Nanobody variants against a DUF86 domain-containing protein

The target is a DUF86 domain-containing protein from Promicromonosporaceae: MTPRTGRLLRDLVDHADAASRLVSRGRTAYDADEMLRYAGEDLLIRLGEAVARIDRDDSSFVDQHPDLGLRRLKDARNLVAHGYDVVDPAIVWTILERHLPMVADRVRRLLDGPARPGGA

The starting binder is a nanobody, numbered sequentially along its chain: EVQLVESGGGLVQPGGSLRLSCAASGFTLSDHLMSWVRQAPGKGLEWIGRIIYDFRTSYNPSLKSLVTISRDNSKNTLYLQMNSLRAEDTATYYCARDTQGSKRYGVDADIWGQGTTVTVSS

The predicted pose of the binder on its target:
């Protein structure tokens, strides 16, 4: 894993933390407030863009770590960013509430692996 | 070894229905984007639709009312249900492991099946 990939994965975790705060507002609030739904869509775009940048810069990384679920996030971003179909708010919610925490937890474990002398 | 094997093709009357199957081996279908594509005799590839994990399915707008894509994870099998078939639906039908989720329409695939032929004859 390159240092740039590590920084992009930390950015992904930061966006995942923001999404967790959004989800903590509850589904009822999310359904009632279009601004929360816009925020959810923006977070998916940011998450997927972080993966897309990793895929460009370290093309083998995403394929070598299929258990992280990064490709799912990139593909989820494409649903929102391309605008060819009406985005279903329920799908966005399910991704943020169920799938994203698993990805973030796995990424944190990868980033928090045993430290090496000299800051490896 | 990674493989996709289509089946269920054959001769069908106009107005009829047909369900095609695509059995995957060597990988888990639900971990990938999967597409159906067809090629009529003497024509280019026509993308039919894509199943996007457990998020949704997307279809070619010209075929959307005639087809349904589904998946049975316990059998690791992808399906294409086709209804109201016409002579113009005569083609070889392929399933494909799609590597590019950025296109709304069309396919970029790393694994293709060998295809199953559907003939709609009046």

All structures and binding effects here are computed, not measured, and could be mistaken.

1. The predicted consequence of Tyr53Gly and Arg104Pro is roughly preserved binding. In the starting design, our first reference, Tyr53 in CDR2 lies against target Arg72 and Asp75 and hydrogen-bonds to the latter, while Arg104 in CDR3 holds target Tyr84. The candidate sits differently, with Gly53 grazing target Met35 and Pro104 against target Ile45 and Ala81. The tie therefore says little about what the old side chains contribute in their own pose. The reference stays.

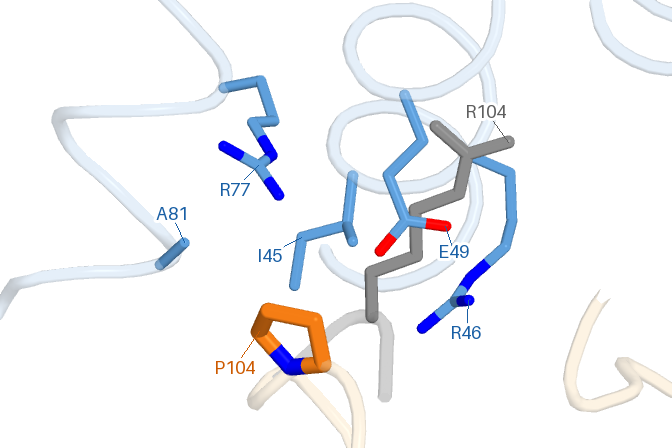
Arg104Pro near target Ile45 and Ala81, with the old binder laid onto the new pose, the old side chain gray, the new one orange and target residues blue. Only one of the repeated predictions is pictured each time, with dashes for its possible hydrogen bonds; the text counts only contacts that most of the models share.

2. Carrying Ile52Leu, Tyr53Ile and Ser102Gly, the nanobody is expected to bind more weakly than the reference. Binder Ile52 and Ser102 only brush target Leu79 and Asn78, respectively, so the loss of Tyr53's ring and hydrogen bond is a natural suspect. The candidate has no reliable pose, however, and the replacements cannot be separated.

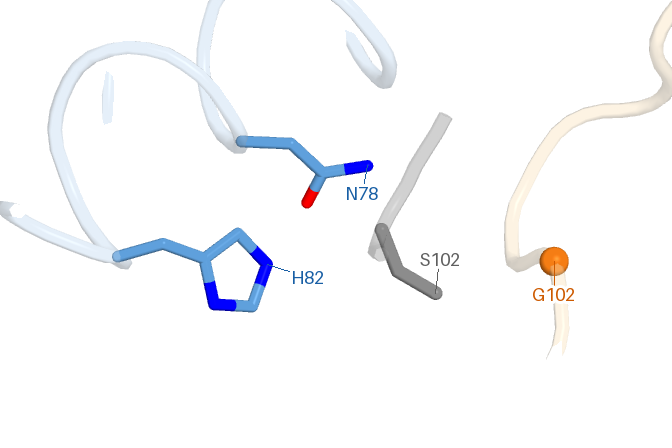
Ser102Gly beside target Asn78 and His82, with the variant laid onto the reference pose.

3. The Asp31Asn and Phe55Asp variant is predicted to bind the target worse. In the reference, Asp31 in CDR1 forms a salt bridge with target Arg72, and Phe55 in CDR2 nestles among target Arg72, Ala76, Leu79, Ile95 and His99. Putting a charge into that largely hydrophobic patch is plausibly costly, as is neutralizing the bridge, though no dependable pose emerges to confirm either.

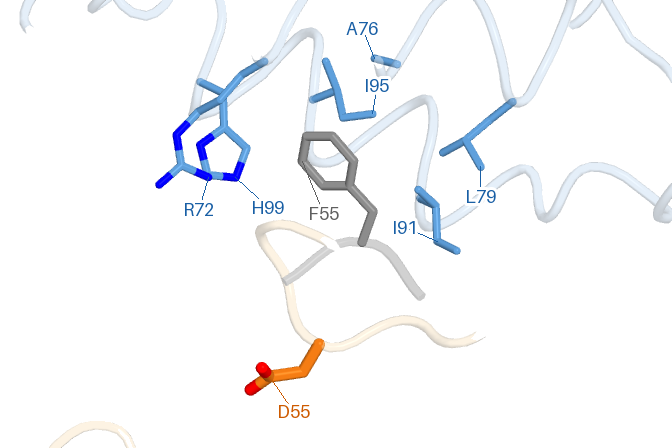
Phe55Asp among target Arg72, Leu79, Ile95 and His99, overlaid on the reference pose.

4. Checked in silico, Leu33Tyr, Ile52Met and Arg56Trp look like a downgrade. The reference rests Leu33 on target Asp75, while its Arg56 lies along target Leu79 and Ile91 and pairs with Asp85. The new aromatic rings may be too bulky here, but the candidate cannot be placed with confidence.

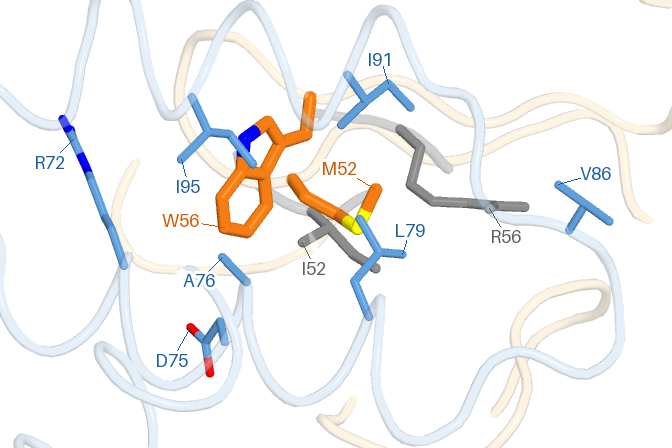
Arg56Trp and Ile52Met near target Leu79, Val86 and Ile91.

5. The computed effect of Leu33Ile, Arg56Lys and Gln100Phe is strengthened binding. Ile33 keeps the contact with target Asp75. Lys56 gives up the salt bridge to target Asp85 and lies against Tyr84 and Ile91, and Phe100 in CDR3 reaches target Asp75, where glutamine had no consistent partner. Added packing may outweigh the lost bridge, though the credit belongs to the group. This candidate becomes the reference.

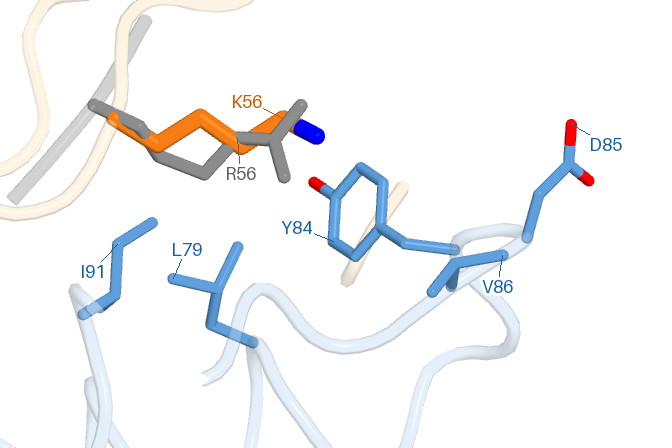
Arg56Lys with target Tyr84, Asp85 and Ile91.

6. With Asp31Gly and Tyr53Arg, the nanobody is predicted to be a far weaker binder than the reference. The replacements remove both the salt bridge to target Arg72 and the tyrosine that hydrogen-bonds to target Asp75. There is no trustworthy new pose, but losing an acid and adding a positive charge near Arg72 could well cause repulsion.

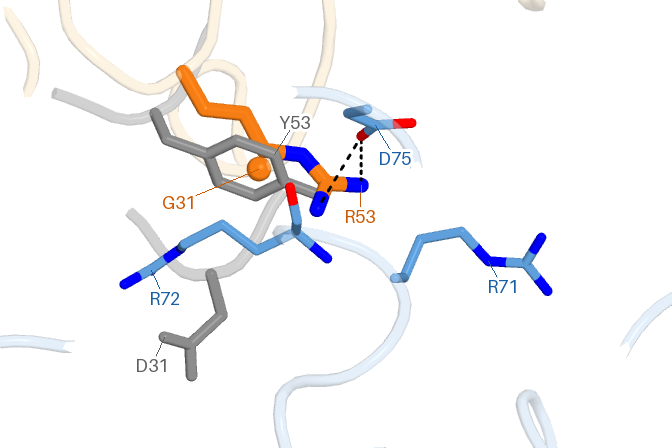
Tyr53Arg and Asp31Gly beside target Arg71, Arg72 and Asp75.

7. The Lys56Gly and Ser58Asn variant is modelled as binding better. Neither new residue does much directly. Gly56 gives up lysine's packing and merely grazes target Ile91, while position 58 trades a faint touch on target Tyr84 for faint ones on Leu79 and Ile91. Elsewhere in CDR2, however, Ile52 settles onto target Leu79 and Asp54 gains a salt bridge to target Arg72. Perhaps shedding a long side chain lets the loop seat more closely. Both replacements carry forward.

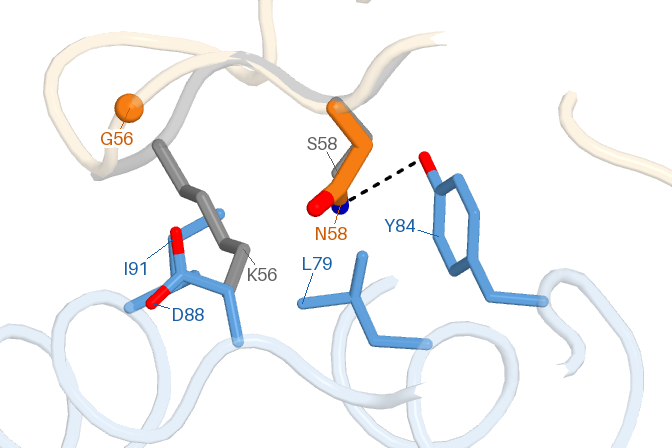
Ser58Asn and Lys56Gly near target Leu79, Tyr84 and Ile91, with the old binder laid onto the new pose.

8. In silico, Ile52Val with Phe100Gln looks like a large upgrade. The smaller Val52 reaches target Ile91 as well as Leu79. Gln100, the starting residue restored, keeps the contacts that Phe100 by now makes with target Asp75, Asn78 and Leu79, and adds a backbone hydrogen bond with His82. Binder Ile33 and Arg50 also close onto target Leu79, and framework Trp47 meets target Asp85, although binder Asp31 loses its salt bridge. Since Gln100 has no steady contact in the starting design, its role seems to depend on its surroundings. This is the new reference.

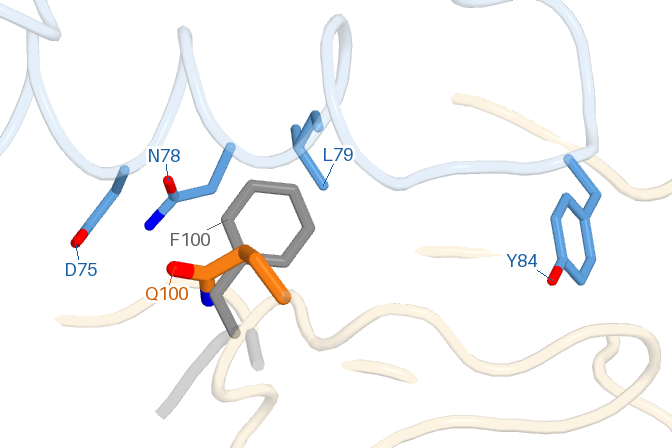
Phe100Gln with target Asp75, Asn78, Leu79 and Tyr84.

9. The predicted result of Ile33Val, Gly101His and Lys103Trp is weakened binding. Whereas Ile33 presses on target Asp75 and Leu79, valine hardly reaches Asp75. Trp103 gains packing against target His82, but His101 finds no steady partner. Binder Trp47 also leaves target Asp85, and Val52 leaves target Ile91, so the new CDR3 contact apparently cannot repay the losses.

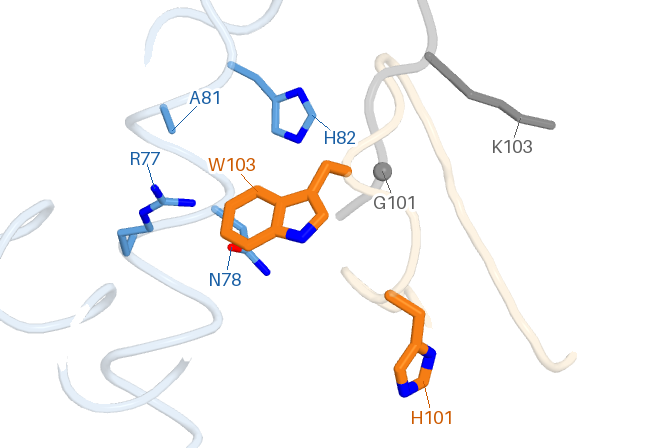
Lys103Trp and Gly101His near target Asn78 and His82, with the old binder laid onto the new pose.

10. Carrying Ile33Val and Arg104Leu, the binder is expected to be weaker than the reference. Valine again falls short of target Leu79, and binder Val52 again loses target Ile91. Leu104 only skims target Gly83, where arginine leans on Tyr84. The repeated pattern suggests that isoleucine's extra carbon matters at position 33, although neither candidate tests it alone.

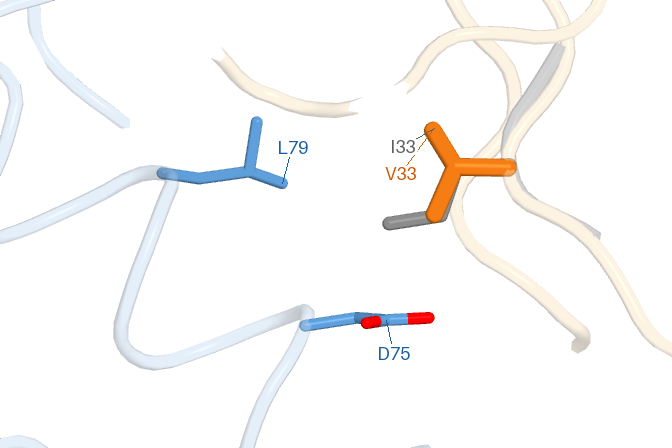
Ile33Val beside target Asp75 and Leu79.

11. The Asp31Ser, Asp54Glu and Asn58Lys variant binds far worse, according to the prediction. Asp31 has no stable contact in the reference, but Asp54 makes a salt bridge to target Arg72 and a backbone hydrogen bond with Arg98. Asn58 sits lightly against the target loop from Val86 to Asp88. Longer side chains at 54 and 58 may upset the fit of CDR2, though the pose is too uncertain to tell.

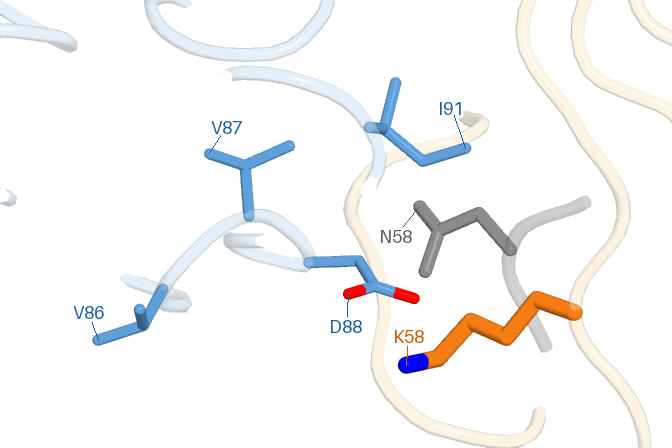
Asn58Lys near target Val86, Val87, Asp88 and Ile91.

12. Checked computationally, Val52Ile, Asp54Glu and Asn58Lys look like a steep downgrade. Glu54 keeps the bridge to target Arg72 but loses the bond with Arg98, Ile52 keeps target Leu79 but loses Ile91, and Lys58 makes only glancing contacts. Binder Ile33 and Arg50 also come off target Leu79, and Gln100 off target Asp75. A new backbone hydrogen bond between binder Ser30 and target Arg72 seems poor compensation for so much loosening.

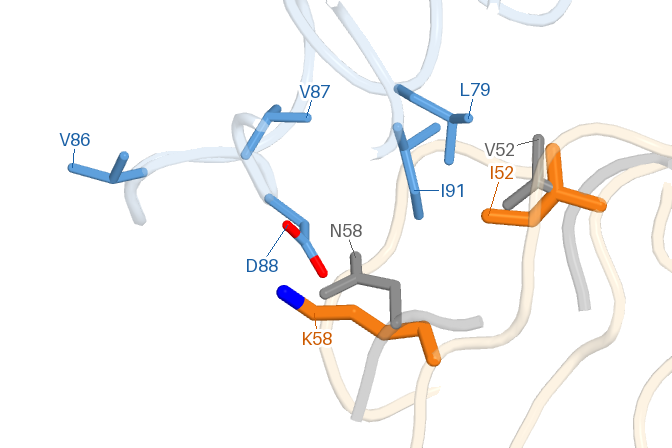
Asn58Lys and Val52Ile with target Leu79, Val86, Asp88 and Ile91.

13. The modelled consequence of Ile33Trp, Gly56Arg and Asn58Pro is greatly weakened binding. Tryptophan adds bulk where Ile33 fits against target Asp75 and Leu79, arginine returns a long chain near target Ile91, and proline constrains the CDR2 backbone. Any of these could interfere, and without a credible pose the cause stays open.

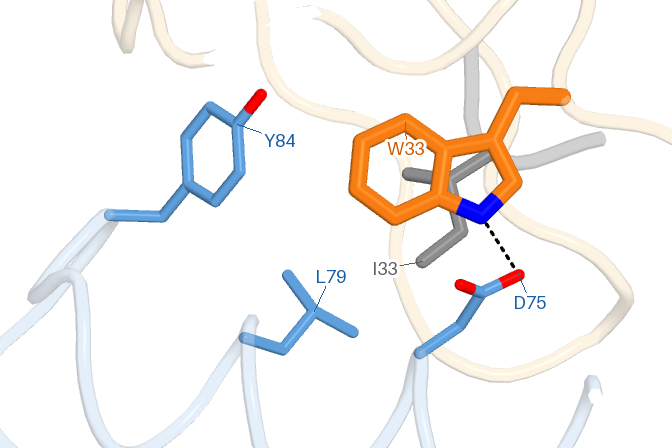
Ile33Trp with target Asp75, Leu79 and Tyr84.

14. With Ile33Trp, Val52Ile and Gly101Lys, the nanobody is predicted to bind less well than the reference. Trp33 contacts target Asn78 and Leu79 but leaves Asp75, Ile52 misses target Ile91, and Lys101 has no lasting contact. Binder Ser30 and Asp31 engage target Arg72, and Asn58 meets target Ile91. Meanwhile, binder Trp47, Arg50 and Phe55 lose target Asp85, Leu79 and Thr94, respectively. The interface seems to accommodate the larger residues at the expense of its existing packing.

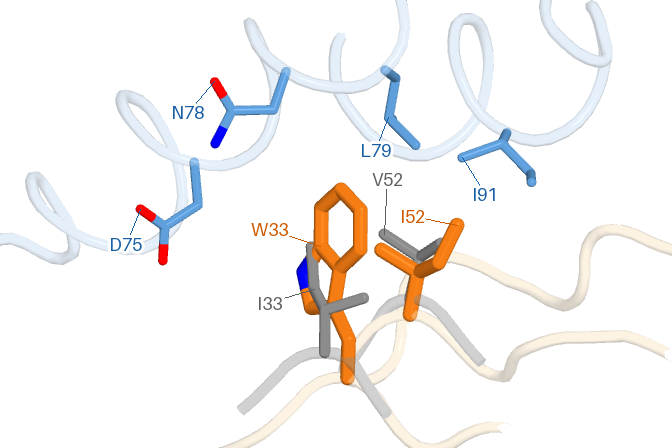
Ile33Trp and Val52Ile beside target Asp75, Asn78, Leu79 and Ile91.

15. The Gln100Asn and Ser102Gln variant is expected to bind worse. Asparagine, one carbon shorter than glutamine, retains target Asn78 but loses Asp75, Leu79 and the hydrogen bond with His82. Gln102 remains peripheral. Binder Asp31 regains its salt bridge, yet Ile33 slips off target Leu79 and Val52 off target Ile91. An amide alone appears insufficient at position 100 without the reach to go with it.

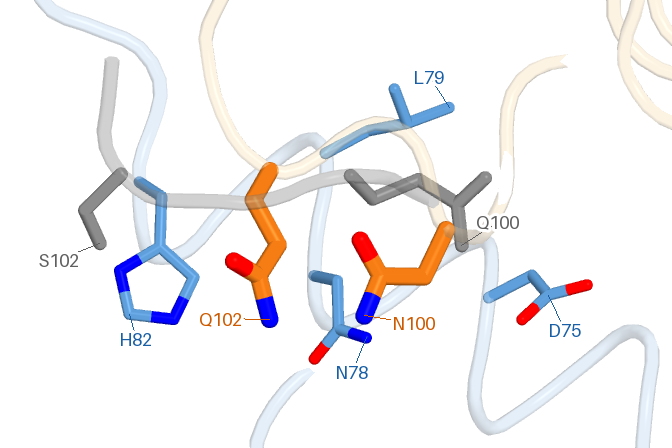
Gln100Asn and Ser102Gln with target Asp75, Asn78, Leu79 and His82.

16. Assessed in silico, Asp31Glu, Val52Pro and Gly56Pro look like a major downgrade. In the reference, Val52 rests on target Leu79 and Ile91, Gly56 just reaches Ile91, and Asp31 has no steady partner. Proline restricts backbone angles and lacks an amide hydrogen, so two of them may distort CDR2. No convincing pose is available to check this.

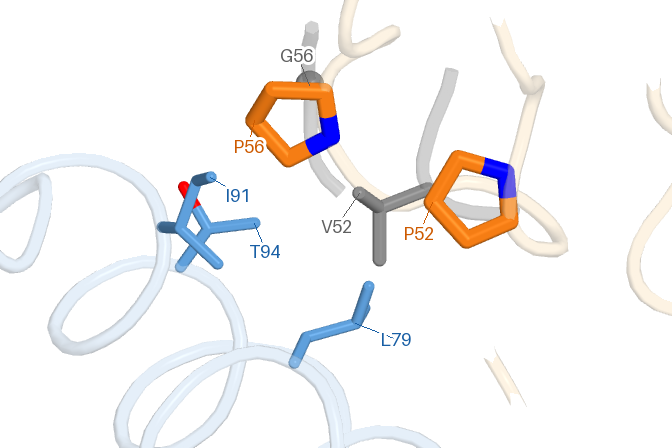
Val52Pro and Gly56Pro near target Leu79, Ile91 and Thr94.

17. The predicted effect of Arg50Glu and Lys103Arg is weakened binding. Glu50 scarcely reaches target Leu79, which Arg50 lies against, and position 103 swaps a passing contact with target Tyr84 for one with His82. Binder Trp47, Asn58 and Pro61 gain contacts along target Val86 and Val87, while Ile33, Trp47 and Gln100 lose target Leu79, Asp85 and Asp75, respectively. Shifting contact from the target's helix toward its loop appears to be an unfavorable trade.

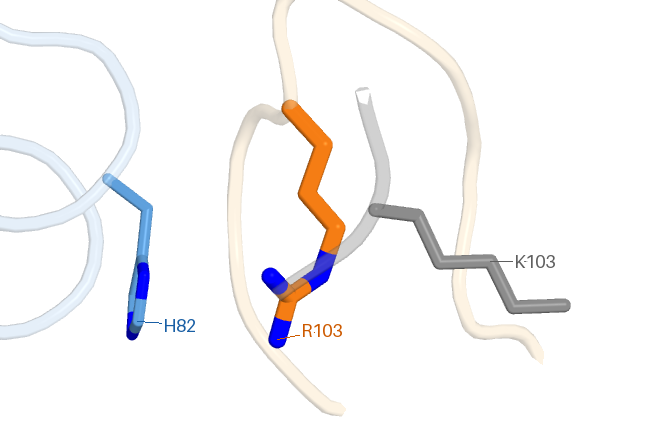
Lys103Arg beside target His82, with the old binder laid onto the new pose.

18. Carrying Ser30Thr, Asp54Arg and Gly101Arg, the binder is computed to be far weaker than the reference. Ser30 and Gly101 only graze target Arg72 and His82, respectively, whereas Asp54 forms a salt bridge with Arg72. Reversing that charge would set two arginines against each other. This is the likeliest explanation, though it is not tested alone and the pose is unresolved.

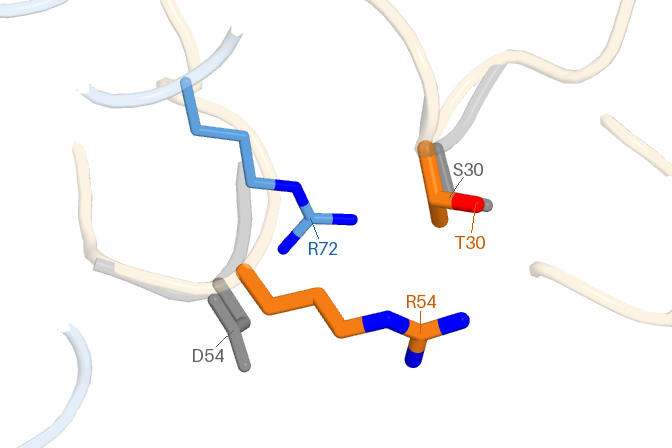
Asp54Arg and Ser30Thr beside target Arg72, overlaid on the reference pose.

The best design overall is candidate 8, which has a confidently modelled interface and is predicted to bind far better than the start. It carries Leu33Ile, Ile52Val, Arg56Gly and Ser58Asn: EVQLVESGGGLVQPGGSLRLSCAASGFTLSDHIMSWVRQAPGKGLEWIGRIVYDFGTNYNPSLKSLVTISRDNSKNTLYLQMNSLRAEDTATYYCARDTQGSKRYGVDADIWGQGTTVTVSS

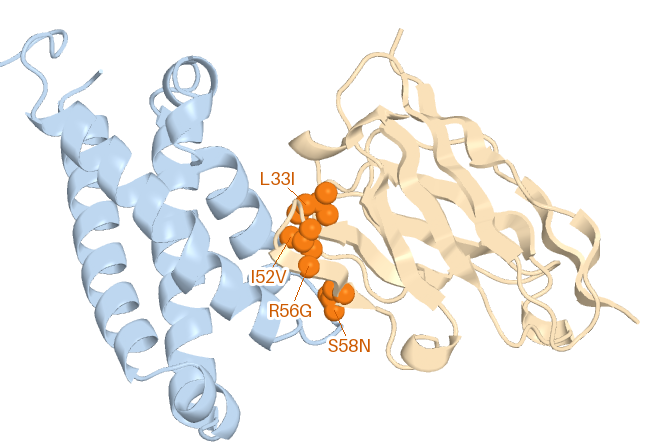
The whole final complex, with the target pale blue, the binder pale orange and side chains that differ from the start as orange spheres.

The predictions favor a binder that gathers closely around target Leu79 and its neighbors Asp75 and Ile91. That means moderately sized, branched hydrophobic residues, with isoleucine at 33 and valine at 52, supported by the long side chains of Arg50 and Gln100. Nearby, glycine at 56 and asparagine at 58 are favored despite touching little, perhaps because they leave room for a close approach.

Around target Arg72, the favored binder offers Tyr53 to hydrogen-bond with target Asp75, a short acid at 54 for the salt bridge, and an aromatic Phe55 that also meets target Thr94, Ile95 and His99. Binder Trp47 and Arg104 cover the target loop at Asp85 and Tyr84. Salt bridges from binder positions 31 and 56 appear dispensable.

Because the replacements come in groups, the cautions are inferences. The predictions disfavor large aromatics or the shorter valine at 33, extra bulk at 52, a shortened side chain at 100, positive charge at 53, 54 or 58, acids at 50 or 55, and prolines in CDR2. Above all, they disfavor gaining contacts at the edge of the site at the cost of packing around target Leu79 and Ile91.